The target was a putative nucleotidyltransferase from Archaea.

Target sequence: MNASGSKISLADERRERAVEEFVKRATQRYGNRIRSVTLFGSVARGAAGEESEIDILVVIDEEDFRLRRKLIGLSFDILLETGGDLSVKVLSDRDFQARKTHSFLRNVLAEGAKLA

Starting nanobody, numbered sequentially along the chain: QVQLVETGGGLVQPGGSLRLSCTASGFDIVFYNMNWVRQAPGKGLEWLSGIEFAEGRTYYADSVKGRFTISRDNAKNTLYLQMNSLQPDDTAVYFCAKAPLGYMEFGNITGLEIWGQGTQVTVSS

The two are predicted to dock like this:
């Protein structure tokens, strides 16, 4: 008999695998450049529906267009491998600090879950 | 295959100590709030303790605060519960349980999504 109460939907399983793979690969490959990785949006609030995307904010040490593209490209690779739909946003630490009092980042900080 | 397996239960005298282990397969525990819950004979489930994903901040029910310590070893993918000053009232089946991805308050067992099979702890002279 399964342990009582163990149940995970296919959508939740896909999202969990996607997030784990993203954080592992991003930190393994670019960890010295990453200041934080934060889950936000409906998944972080526990309000995700079956079709909800997984919102991720990556803060990097300094602006680097090539690194930004690699991080976004990683999310595409993970979508193909897991079916989990990651929406990755990348900011430099300078831009993050400059904008953290604005409505978007204020909400991310209030409801988000820091993964790394 | 996602699984939690508890070990370390057994018979112990009042005042004694035990350390429970919970090893996870199929996911990395660092990404999820992890919890210990128990069920005493003939009673409902009682949340005991939790550890936050990533940062590892810990929380305890009043009934065990000061006596029980939750910890984890991410490299071994294992959650622990150190139980000291055990009393007969601590006799129960002890479960570890995984919260879903995202934000969730501790102390609420509703919505914990993956549970182990449990390990029996018996405190008796």
């Amino acid at each position: 008999m399964n342990a009582s109460g163990s149940k995970i939907s296919l959508a939740d399983e896909r999202r969990e695998r996607a997030v784990e793979e993203f954080v592992k690969r991003a930190t393994q490959r670019y960890g010295n450049r990453i200041r934080s990785v934060t889950l936000f949006g409906s998944v972080a609030r526990g309000a995700a529906g079956e079709e909800s995307e997984i919102d991720i904010l990556v803060v990097i040490d300094e602006e680097d267009f090539r690194l930004r593209r690699k991080l976004i490209g990683l999310s595409f690779d993970i979508l193909l491998e897991t079916g989990g739909d990651l929406s990755v946003k990348v900011l430099s630490d300078r831009d993050f600090q400059a904008r953290k009092t604005h409505s978007f980042l204020r909400n991310v900080l209030a409801e988000g879950a820091k993964l790394a | 295959q996602v699984q939690l397996v508890e070990t370390g239960g057994g018979l112990v005298q009042p005042g004694g100590s035990l350390r429970l282990s919970c090893t996870a397969s199929g996911f990395d525990i660092v990404f999820y709030n992890m919890n210990w819950v128990r069920q005493a004979p003939g009673k409902g489930l009682e949340w005991l303790s939790g550890i936050e994903f990533a940062e590892g901040r810990t929380y305890y029910a009043d009934s065990v605060k000061g006596r029980f310590t939750i910890s984890r070893d991410n490299a071994k993918n294992t959650l622990y519960l150190q139980m000291n000053s055990l009393q007969p009232d601590d006799t129960a089946v002890y479960f570890c349980a995984k919260a879903p991805l995202g934000y969730m308050e501790f102390g609420n067992i509703t919505g914990l999504e993956i549970w182990g099979q449990g390990t029996q702890v018996t405190v008796s002279s």

All structures and binding effects here came from computation rather than measurement.

## F31K

With the starting nanobody as our reference, the first swap was F31K in CDR1, where phenylalanine lay against the target's helical residues E20, V23 and K24. The swap was predicted to hurt binding. The variant could not be placed reliably on the target, perhaps because lysine lacked the ring's broad surface and brought positive charge near K24.

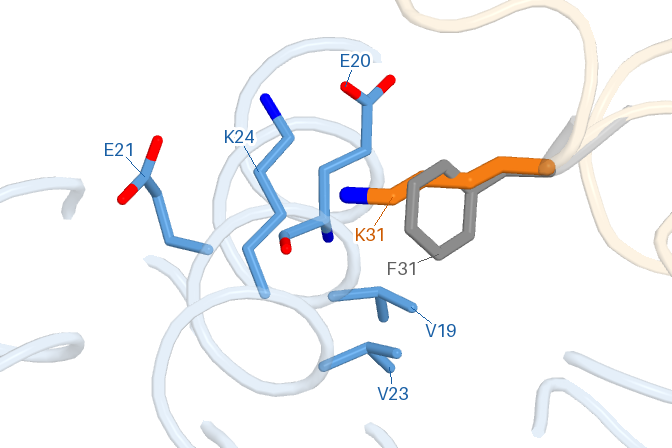
F31K overlaid on the reference pose near target E20, V23 and K24, with the old side chain gray, the new one orange and target residues blue. Only one of the repeated predictions is pictured each time, with dashes for its possible hydrogen bonds; the text counts only contacts that most of the models share.

## G102Q

In CDR3, G102Q replaced a glycine that grazed target L39, V43 and A44. Relative to the reference, it weakened the modelled association. No dependable pose emerged, so we could only infer that glutamine suited this nonpolar patch poorly or restricted the loop.

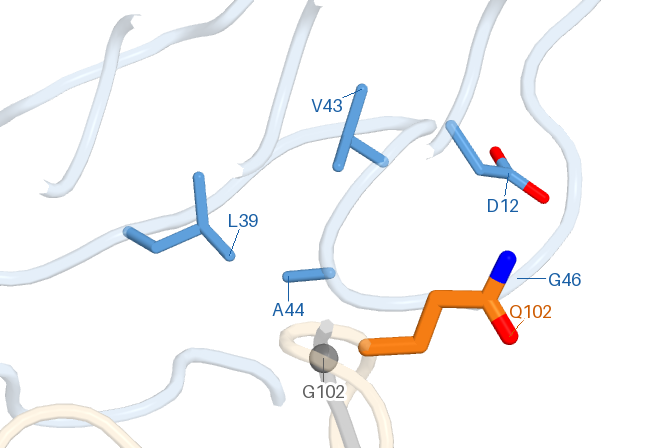
G102Q beside target L39, V43 and A44.

## Y32D/Y103N

Next came Y32D/Y103N. The binder's Y32, in CDR1, rested on target E16 and E20 and hydrogen-bonded to E20, while CDR3's Y103 had no consistent partner. The variant lost predicted affinity. Its placement was uncertain; aspartate facing two glutamates was a plausible cause, though the swaps were not separated.

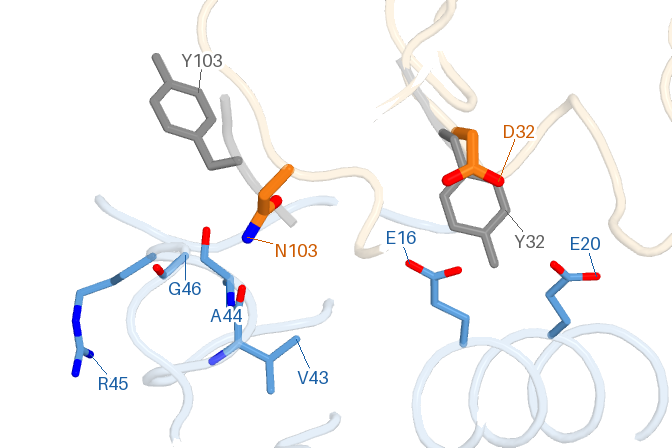
Y32D/Y103N overlaid on the reference pose, with target E16, E20, V43 and A44.

## F31N/Y103E

F31N/Y103E removed the ring lying on target E20, V23 and K24 and made the unengaged CDR3 tyrosine acidic. The pair hurt computed binding. No convincing complex formed in the model, possibly through lost hydrophobic contact at binder position 31, although the added charge could also have mattered.

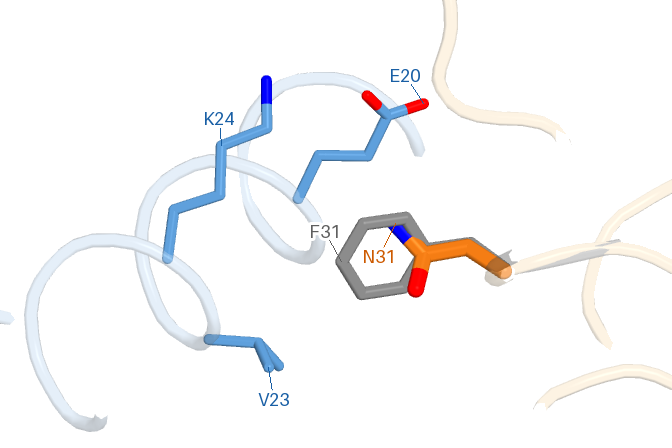
F31N overlaid on the reference pose, with target E20, V23 and K24.

## F27I/I114V

F27I/I114V trimmed two binder residues: F27 in CDR1, which brushed target E20, and I114 in CDR3, which leaned on target I8. Together they weakened the predicted association. Both swaps preserved hydrophobic character, and without a trustworthy pose, contacts could not explain the loss.

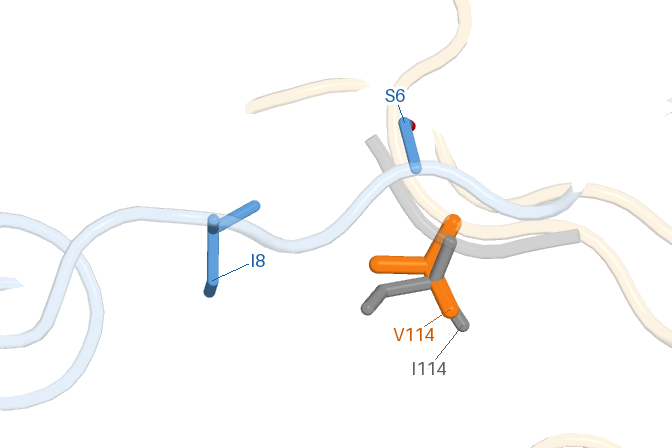
I114V near target S6 and I8.

## F27R/Y32R

F27R/Y32R put two arginines into CDR1, replacing the phenylalanine that skimmed target E20 and the tyrosine hydrogen-bonded to it. This variant lost affinity in the model. Its binding geometry was unresolved, suggesting that charge complementary to the acidic helix could not substitute for the rings.

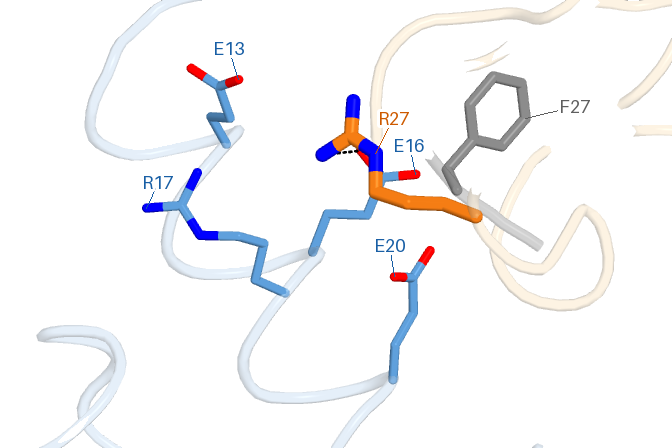
F27R near target E13, E16, R17 and E20.

## R57K/E113S

In R57K/E113S, the CDR2 arginine had no lasting target contact. CDR3's E113 made a backbone-to-backbone hydrogen bond with target K7 and touched I8, close to the target's D12 and E16. The pair helped predicted binding greatly and became the reference.

The binder's S113 kept the backbone bond and gave up the I8 contact, while K57 remained unengaged. Relief of repulsion between acidic side chains was the likeliest reason, though neither swap was tried alone.

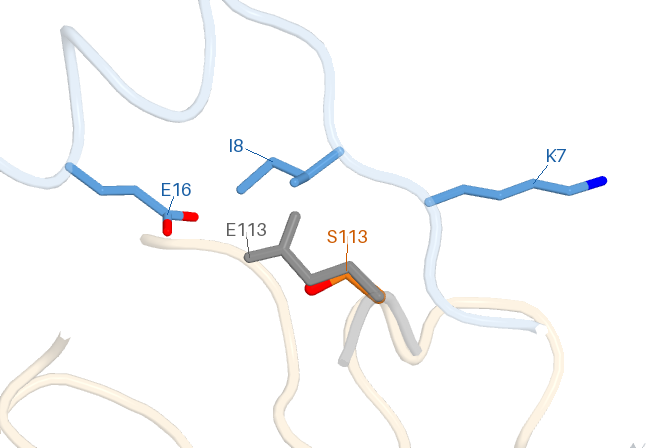
E113S beside target K7, I8 and E16.

## F31W/L101K

On that background, F31W/L101K enlarged the CDR1 ring on the target helix and changed a CDR3 leucine. That leucine nestled against target E16, V19, L39 and V43, its backbone hydrogen-bonded to E16. The swaps sharply weakened the modelled association. No credible pose remained. Burying lysine among nonpolar residues was probably costly, but tryptophan's bulk may have contributed.

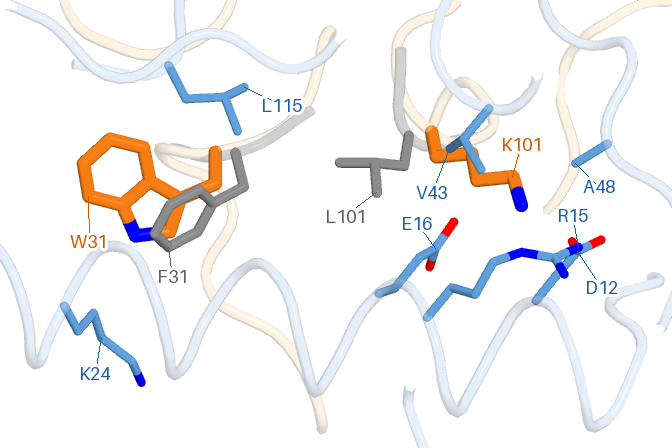
F31W/L101K overlaid on the reference pose, with target E16, K24 and V43.

## Y32R

Y32R now came alone, replacing the tyrosine against target E16 and E20. The variant suffered a large loss of predicted affinity. It could not be positioned with confidence, suggesting that this site needed tyrosine's shape and hydroxyl more than a positive charge.

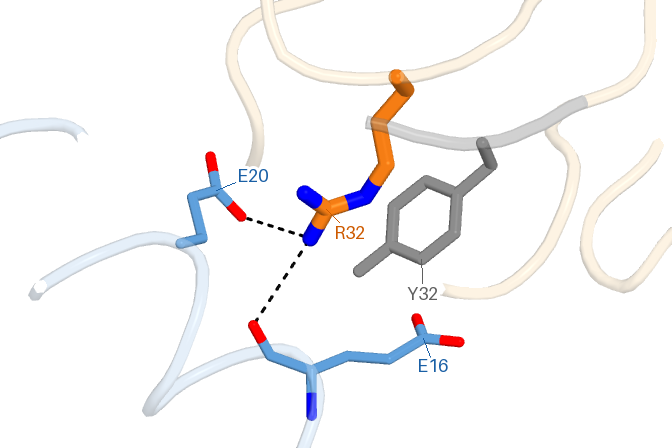
Y32R beside target E16 and E20.

## L101K/G102Y

L101K/G102Y changed CDR3 neighbours, the leucine seated on the target's nonpolar patch and the glycine skirting target L39, V43 and A44. Computed binding was badly hurt. The model gave no reliable arrangement, and lysine in hydrophobic surroundings was again a suspect, though never isolated.

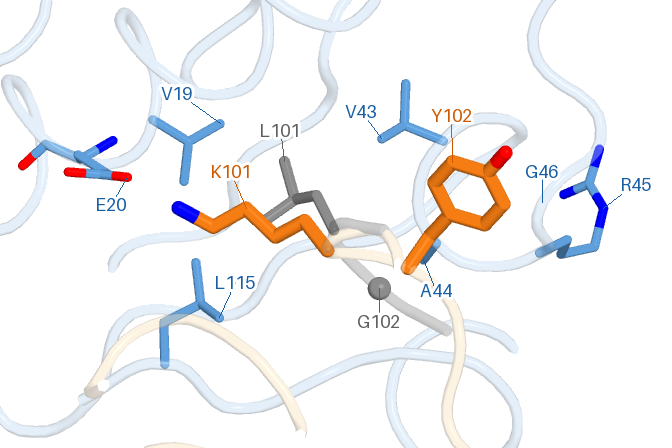
L101K/G102Y overlaid on the reference pose, with target V19, V43 and A44.

## P100N/G102L

P100N/G102L replaced the same glycine along with a CDR3 proline that only just reached target E16. Relative to the reference, the predicted association was much weaker. With no clear pose to inspect, one possibility was that losing both proline and glycine altered the loop's shape.

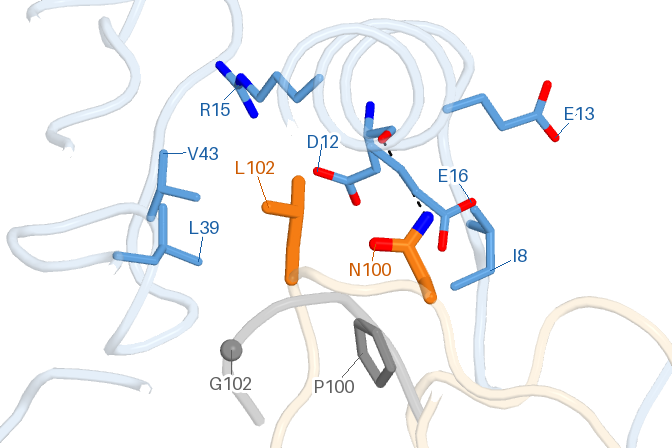
P100N/G102L near target E16, L39 and V43.

## A54R

Over in CDR2, A54R replaced an alanine in faint contact with target K114 and L115. The variant gained predicted affinity and became the reference. The arginine lay along target L115 and A116, while the binder's F53 lost its contact with L115. The longer side chain's reach along this terminal strand apparently outweighed that loss.

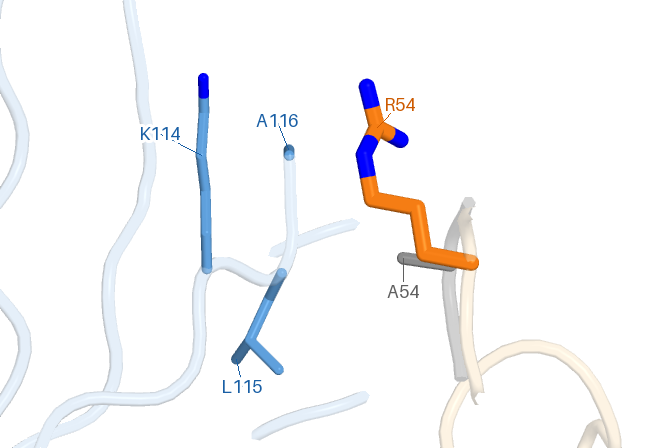
A54R beside target K114, L115 and A116.

## R54G

R54G then removed the side chain lying on target L115 and A116. This hurt modelled binding severely. Glycine made no sustained contact, and although the binder's framework residue W115 picked up target M1, that seemingly could not offset a looser hold on the strand.

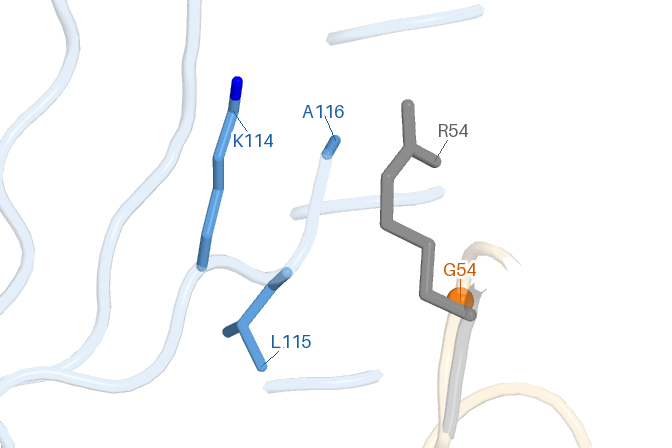
R54G beside target K114, L115 and A116.

## F53Y

F53Y added a hydroxyl to the CDR2 ring resting on target A113. It strengthened the predicted association and was carried forward. The tyrosine now lay against target K114 and L115, and both it and the binder's R54 hydrogen-bonded to the K114 backbone. A strand's exposed backbone offers such polar partners, which probably explained the gain.

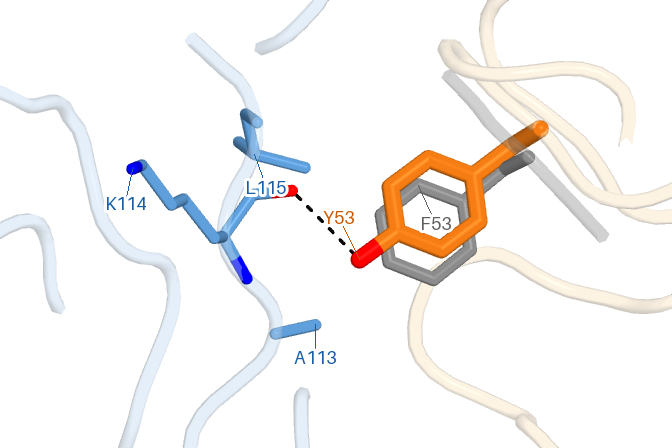
F53Y beside target A113, K114 and L115.

## R54Y

R54Y replaced an arginine that now touched target K114 and L115, bonding to the K114 backbone while sitting near its positive charge. The variant lost a great deal of computed affinity. Tyrosine covered target K114, L115 and A116 but made no hydrogen bond, suggesting that, alongside the binder's Y53, this bond mattered more than extra surface or reduced repulsion.

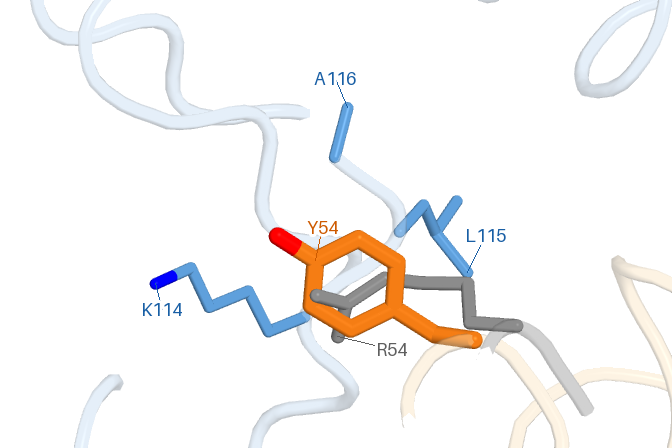
R54Y beside target K114, L115 and A116.

## Y32L

Back in CDR1, Y32L exchanged the tyrosine that touched target E16 and hydrogen-bonded to E20. The swap was predicted to hurt binding greatly. No well-defined complex resulted. Like aspartate and arginine, leucine lacked the ring and hydroxyl that this site appeared to need.

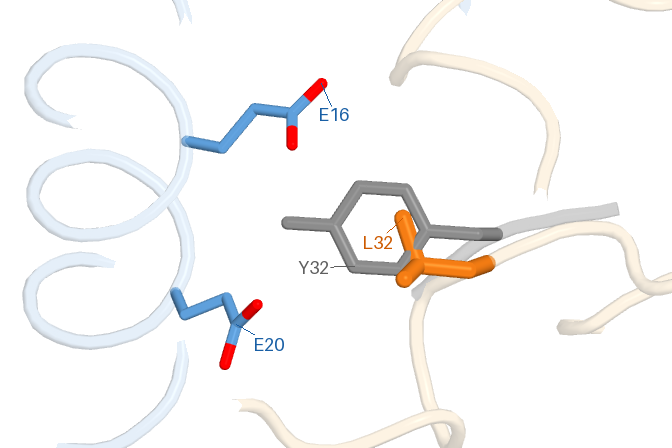
Y32L overlaid on the reference pose, with target E16 and E20.

## L101F

L101F enlarged the CDR3 leucine, which in this reference contacted target E16, V19 and L39. It weakened the modelled association by a wide margin. Phenylalanine kept the backbone bond to E16 and still touched E16 and V19, but lost L39. A flat ring probably fitted this patch less well than a branched chain.

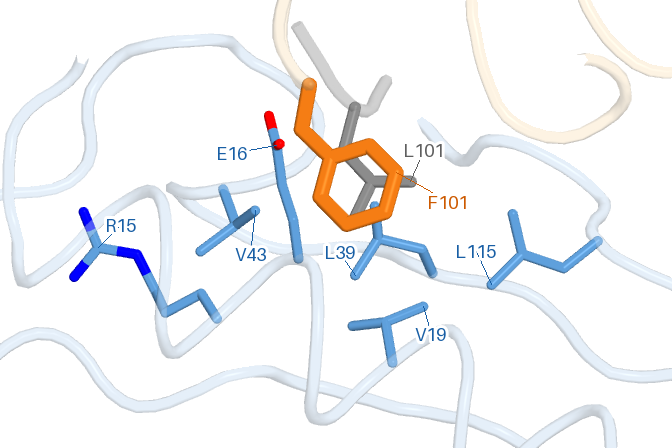
L101F among target E16, V19, L39 and V43.

## G102Y

G102Y alone replaced the CDR3 glycine, here lightly touching target L39, A44 and A113. The variant lost predicted affinity. Tyrosine pressed against all three, but the binder's Y53 no longer lay against target K114, and its R54 was no longer near that lysine's charge. As with glutamine, added bulk may have disturbed the surrounding fit.

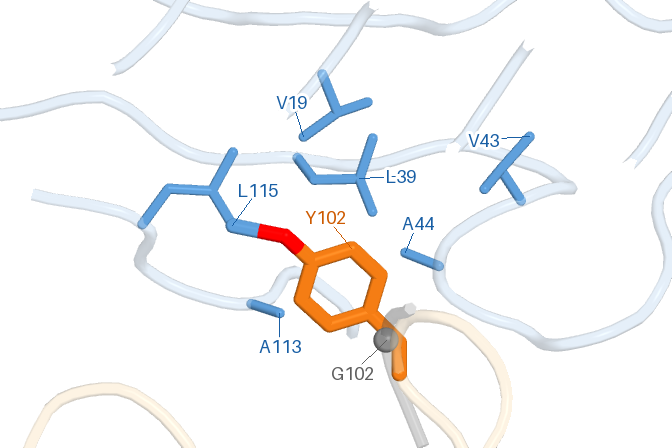
G102Y near target L39, A44 and A113.

## The design and its interface

The best design overall carried F53Y/A54R/R57K/E113S. It was predicted to bind far better than the start, with moderate confidence in its modelled interface.

Final sequence: QVQLVETGGGLVQPGGSLRLSCTASGFDIVFYNMNWVRQAPGKGLEWLSGIEYREGKTYYADSVKGRFTISRDNAKNTLYLQMNSLQPDDTAVYFCAKAPLGYMEFGNITGLSIWGQGTQVTVSS

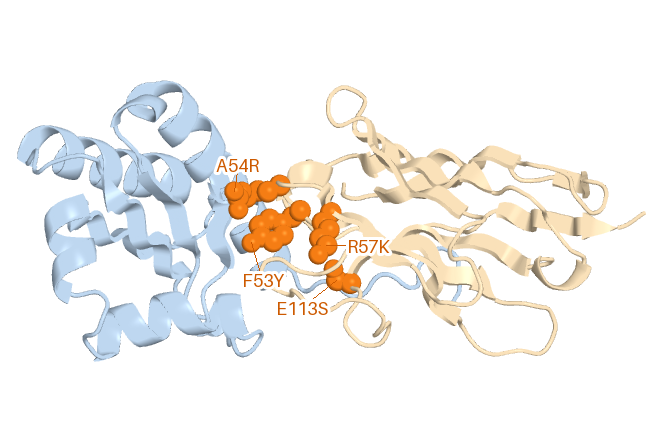
The final complex, with the target pale blue, the binder pale orange and side chains differing from the start as orange spheres.

So what did this target want? Along its acidic helix, the predictions favored keeping the binder's F31 for its ring and Y32 for its ring and hydroxyl. Binder D28 and K98 formed salt bridges to target K24 and E16, respectively, though neither was varied. At the nonpolar patch, the preference was for leucine at binder position 101 and glycine at 102.

On the target's terminal strand, the predictions favored binder Y53 and R54, which combined close contact with hydrogen bonds to the backbone. Binder S113, I114 and W115 held the target's N-terminal loop, and a small neutral residue at 113 appeared preferable to an acid.

The predictions argued against lysine at binder position 31, replacing tyrosine at 32, glycine or tyrosine at 54, phenylalanine and probably lysine at 101, and bulk at 102, even when it added contacts.